The target was a heavy-metal-associated domain-containing protein from Flavobacteriaceae, possibly a single domain of it. The site spanned a face of its β-strands, an adjacent helix and the surrounding loops.

Target sequence: MELISENVIPGNHGKIFATNAENKEQLEHIKKLVLEVPGIQHVEIKHETYPREFIVYTTTLVSIIEIEKAVNRTGLNAIPKTTFVL

Starting 68-residue minibinder: NDDDDDDDLSDESIRRLFIAIIFALLGLLKNGIMSKKTVIRMLKRLRSMAKDSEIRRYISRKIRRLSQ

Predicted starting complex, target first:
């Protein structure tokens, strides 16, 4: 059983995810699919760290699980981090 | 003295380590090197050591999906 407040990103917030994507092509594929999730305004890719990271920015409430599912469609994974970004 | 060691392993460094271990386990599963049962057991052990709530919740979601 999951609490709704623990698995969501509020509107007008940023959320950082780690991913096991290793190259630009994989990261761009993730960005494309994550942008298809309703309520996501844009996705910022961080290329300079390992594991690679991306930040999603929301306009409405978005389920973290839907973002994870979008990434899983590439055969890769995303793990949400605790930090919110405004 | 105690002031100098309050982040011998920073929270961010520890979080990165747990994430790296999770990705390694999922890779071993995907490549067929480690069985699903073994990955679940290792994830459960890793969860018991994790202090970060987001990581603990992620591990729980992953175990549930693997158990289906």

All structures and changes in binding described here were computed, not measured. Each variant was made from, and compared with, the best design so far. Residues belong to the binder unless marked as the target's.

## Variant 1

E12→L + E54→D ranked lower than the starting design. In helix 2, L12 escaped the like charge of target E53 but lost a salt bridge to target K81. In helix 4, the shorter D54 kept the salt bridge to target K15 but traded packing against target P80, K81 and T82 for a hydrogen bond to the T82 backbone. Either loss could have been responsible.

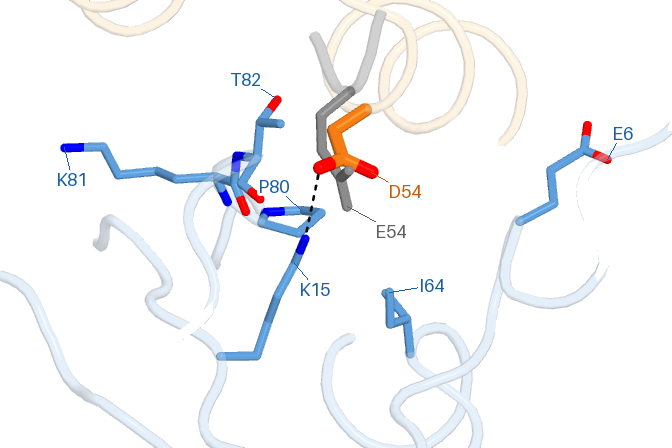
E54→D near target K15, P80, K81 and T82, with the old side chain gray, the new one orange and target residues blue. In every panel, a dashed line is a polar contact in that particular model; some don't hold up in repeat predictions, and the text doesn't count them.

## Variant 2

R61→N gave a poorer predicted binder. From helix 4, R61 had formed a salt bridge with target E68, lain against target I65 and hydrogen-bonded to target N7. Asparagine only grazed target I65, probably lacking both the reach and the charge for this site.

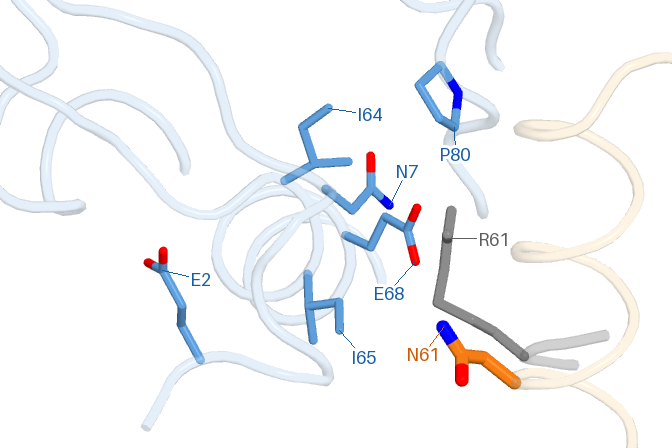
R61→N near target N7, I65 and E68.

## Variant 3

I59→L ranked higher and was carried forward. Neither side chain at this helix 4 position made a lasting target contact, although K62 gained a hydrogen bond to target N77. Leucine, which generally suits helices better than isoleucine, may have acted through the binder's own structure.

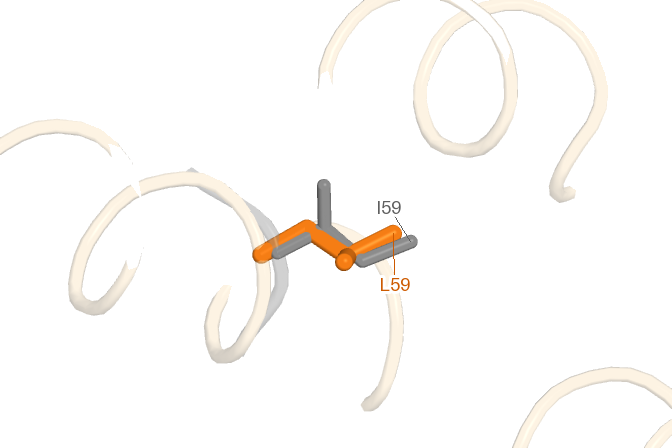
I59→L, with no target residue close enough to be drawn.

## Variant 4

R61→K was expected to hurt binding severely. Lysine preserved the salt bridge to target E68 but not the contacts with target I65 and N7, and nearby Y58 and K62 also lost contacts. Positive charge alone apparently could not replace arginine's longer side chain and broad guanidinium group.

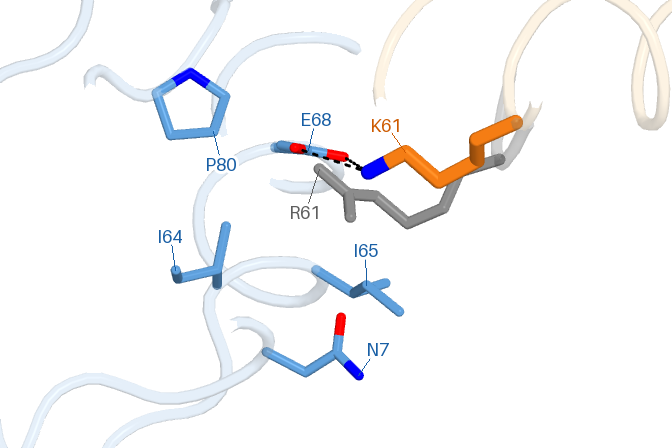
R61→K near target N7, I65 and E68.

## Variant 5

R57→H + Y58→E ranked far lower. In helix 4, H57 lost arginine's contact with target E6. Y58 had rested against target E68 and I79, whereas E58 touched target I79 and P80 but brought a negative charge close to target E68. Repulsion was a plausible contributor, as was the loss of E54's salt bridge to target K15.

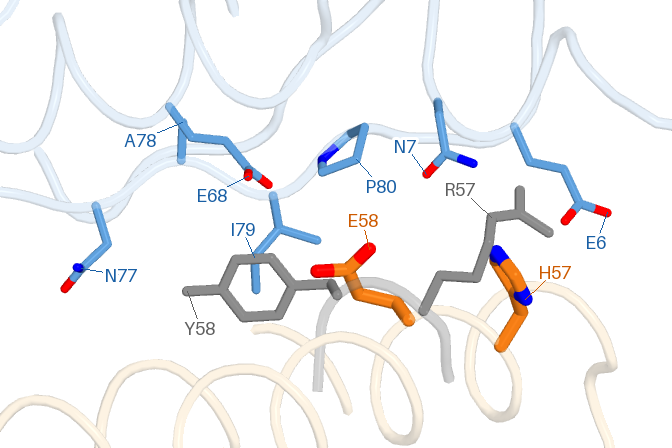
R57→H + Y58→E near target E6, E68, I79 and P80.

## Variant 6

R15→E + R45→I produced a better predicted binder, and both mutations were kept. In helix 2, R15 had brushed target K81 and T82, and E15 brushed only the lysine. Position 45, in helix 3, had no stable target contact before or after. Elsewhere, R16 settled against target Y50 and P51, while R61 lost its hydrogen bond to target N7. An acid may have suited the neighborhood of target K81 better, but neither mutation was tested alone.

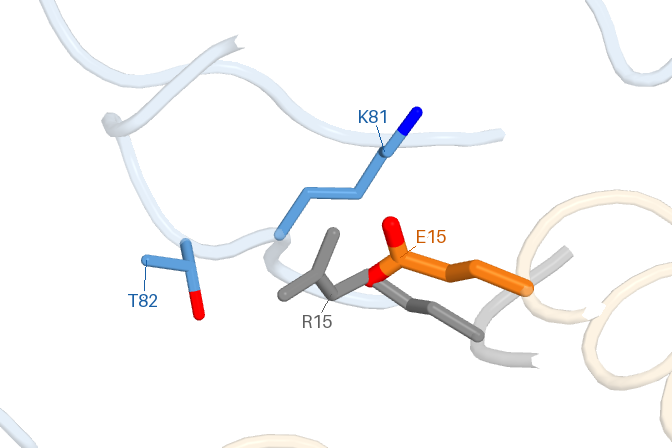
R15→E near target K81 and T82.

## Variant 7

With I19→E + E54→R, the design ranked much lower. I19, in helix 2, had packed against target A18, P51 and K81, while E19 met target I79 and formed a salt bridge with target K81. R54 lay along target P80, K81 and T82 but lost the salt bridge to target K15. Placing a charge on a largely nonpolar patch and breaking a charge pair were both likely costs.

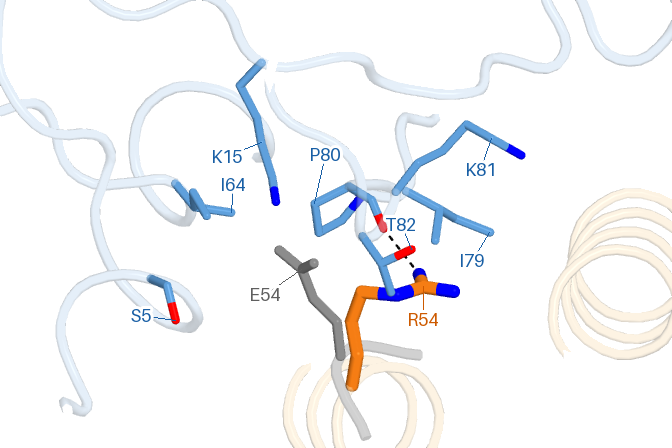
E54→R near target K15, P80, K81 and T82.

## Variant 8

A24→G left the ranking essentially unchanged and was not kept. This helix 2 position made no persistent target contact with either residue, consistent with a minor role at the interface.

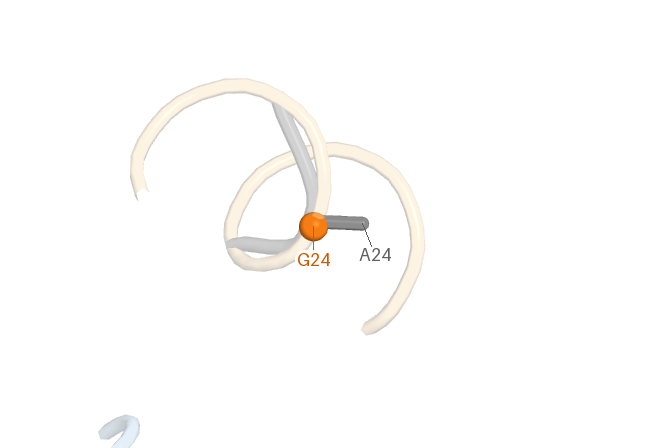
A24→G, with no target residue close enough to be drawn.

## Variant 9

Y58→F + R61→F was a far poorer predicted binder. Lacking tyrosine's hydroxyl, F58 retained target I79 but lost target E68 and P80. F61 kept neither the salt bridge to target E68 nor the packing against target I65. R57 paired with target E68 instead, apparently without making up the difference.

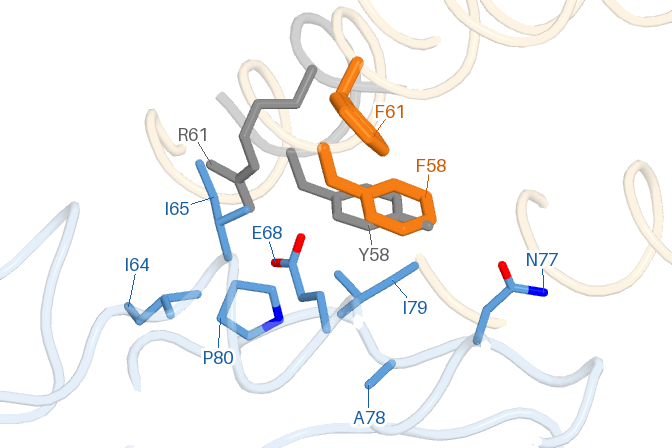
Y58→F + R61→F near target I65, E68, I79 and P80.

## Variant 10

R16→K + E54→L was expected to hurt. In helix 2, R16 had lain against target Y50 and P51, whereas K16 only skimmed the tyrosine. L54 packed against target S5, P80, K81 and T82 but could not pair with target K15. The added packing seemingly failed to offset one or both losses.

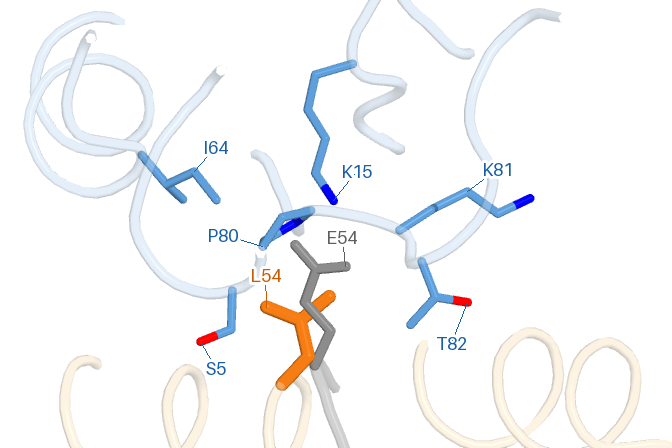
E54→L near target S5, K15, P80, K81 and T82.

## Variant 11

K62→E + R65→K ranked about level with the best design so far and was set aside. In helix 4, position 62 lost a faint contact with target N77, and position 65 exchanged a salt bridge to target E68 for a hydrogen bond to target N72. This end of the helix appeared tolerant, although opposing effects could have cancelled.

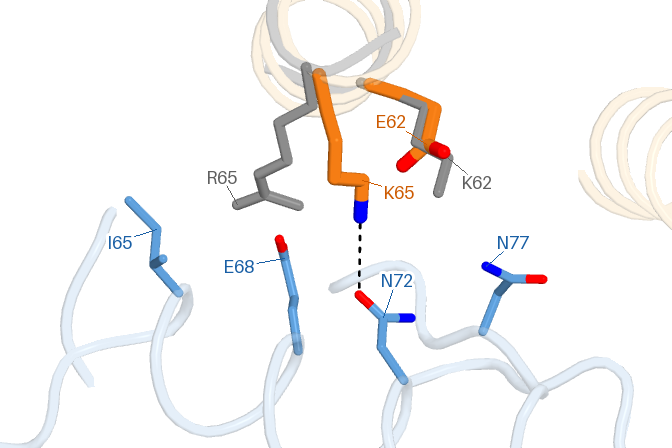
K62→E + R65→K near target E68, N72 and N77.

## Variant 12

F23→I + L26→H, both in helix 2, ranked far lower. The F23 ring had covered target A18, T19, N20, P51, N77 and I79, of which isoleucine reached only N20, P51 and I79. H26 kept leucine's packing against target N77 and added a hydrogen bond, but K30 lost its bond to the target G75 backbone. Removing the broad aromatic surface was a likely cause, though it was not isolated.

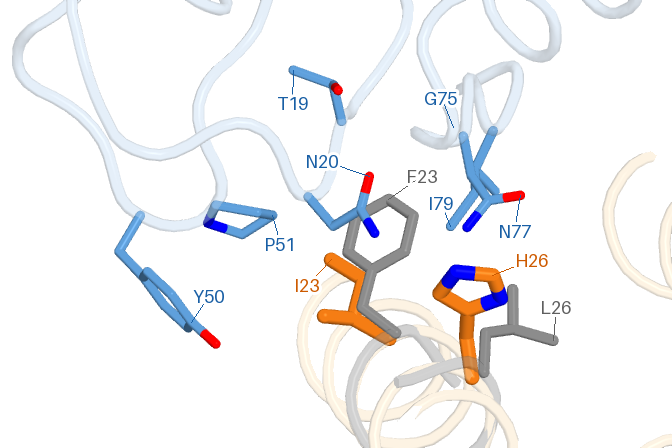
F23→I + L26→H near target T19, N20, P51, N77 and I79.

## Variant 13

I19→T + R61→K yielded a poorer predicted binder. The smaller, more polar T19 held target P51 but lost target A18 and K81. K61 again paired with target E68 without packing against target I65. Since R61→K had hurt on its own, threonine's share remained uncertain.

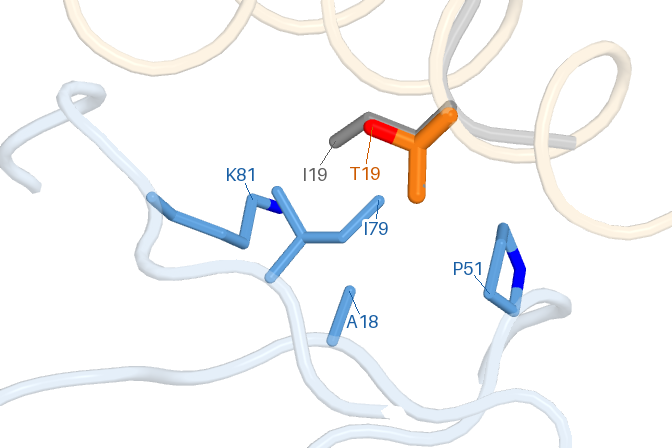
I19→T near target A18, P51, I79 and K81.

## Variant 14

I22→V + I55→A was expected to hurt greatly. Position 22, in helix 2, still packed against target I79, and position 55, in helix 4, lost only glancing contacts with target I79 and P80. These small changes did not explain so large a drop. Trimming both side chains may have loosened the binder's core, which would fit the loss of D52's hydrogen bond to target T82.

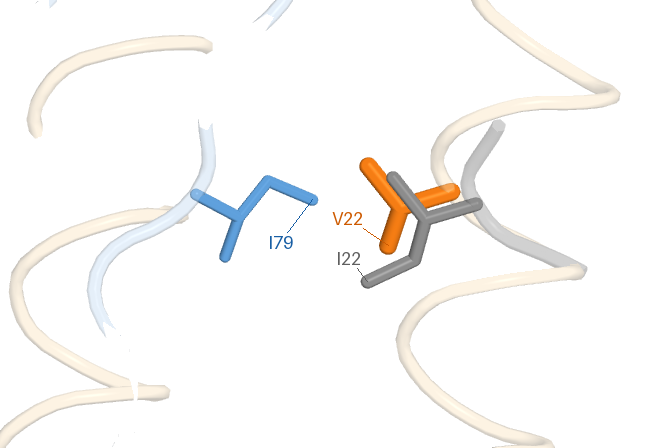
I22→V beside target I79.

## Variant 15

A20→I + S60→T ranked higher and became the best design so far. In helix 2, A20 had touched only target P51, while the larger I20 also reached target Y50, which R16 no longer packed against. Position 60, in helix 4, made no lasting target contact either way. Fuller nonpolar coverage of this target loop was a plausible explanation, although T60 may have contributed, and E12 and E15 also gained contacts.

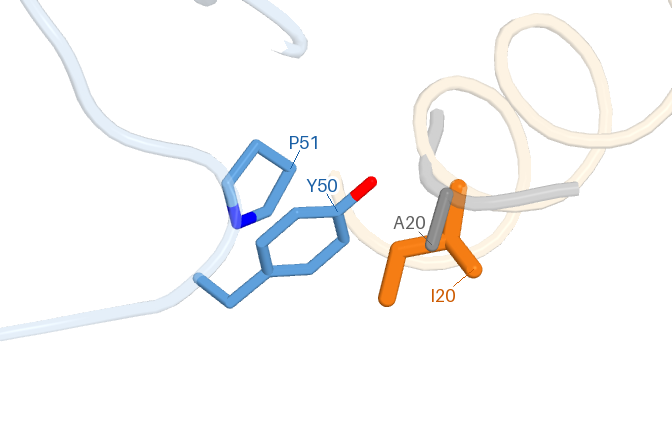
A20→I beside target Y50 and P51.

## Variant 16

K30→F + R61→K made a poorer predicted binder. In helix 2, K30 had donated a hydrogen bond to the target G75 backbone, which a phenyl ring cannot do, and F30 found no stable contact. K61 this time retained both target I65 and E68. The contacts therefore pointed to position 30, but the earlier results with K61 left either mutation suspect.

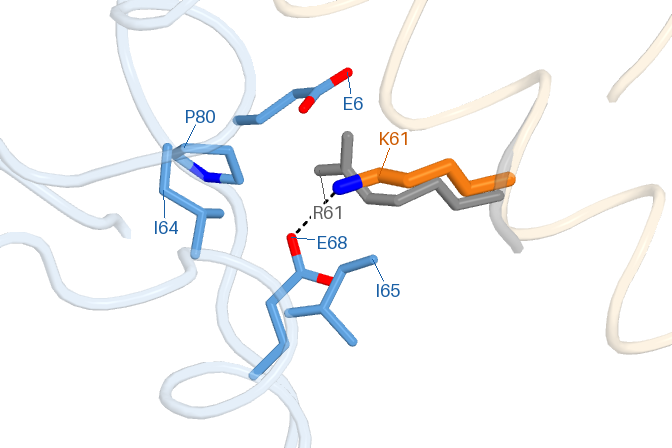
R61→K near target I65 and E68.

## Final design

The best design overall was variant 15, carrying R15→E + A20→I + R45→I + I59→L + S60→T. It ranked far higher than the start, and its interface was predicted with confidence.

Final sequence: NDDDDDDDLSDESIERLFIIIIFALLGLLKNGIMSKKTVIRMLKILRSMAKDSEIRRYLTRKIRRLSQ

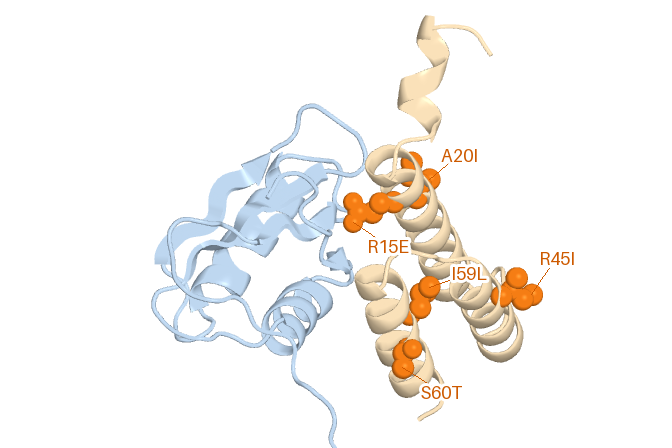
The final complex, with the target pale blue, the binder pale orange and side chains that differ from the start shown as orange spheres.

The predictions favored a nonpolar face on helix 2: aromatic F23 and aliphatic I19 and I22 over the patch formed by target A18, P51 and I79, with I20 reaching target Y50. Polar contacts bordered this face, with E15 at target K81 and T82, R16 at target Y50, K30 at the target G75 backbone and loop residue D52 at target T82. On helix 4, they favored glutamate at 54 for target K15, tyrosine at 58 for target E68 and I79, leucine at 59 outside the interface and, most directly tested, arginine at 61 for target I65 and E68.

The changes to avoid, mostly inferred from paired mutations, were shrinking the nonpolar side chains at 22, 23 and 55, making position 19 polar, placing an acid at 58 beside target E68, and replacing K30, E54 or R61. At position 61, even lysine was predicted to weaken binding.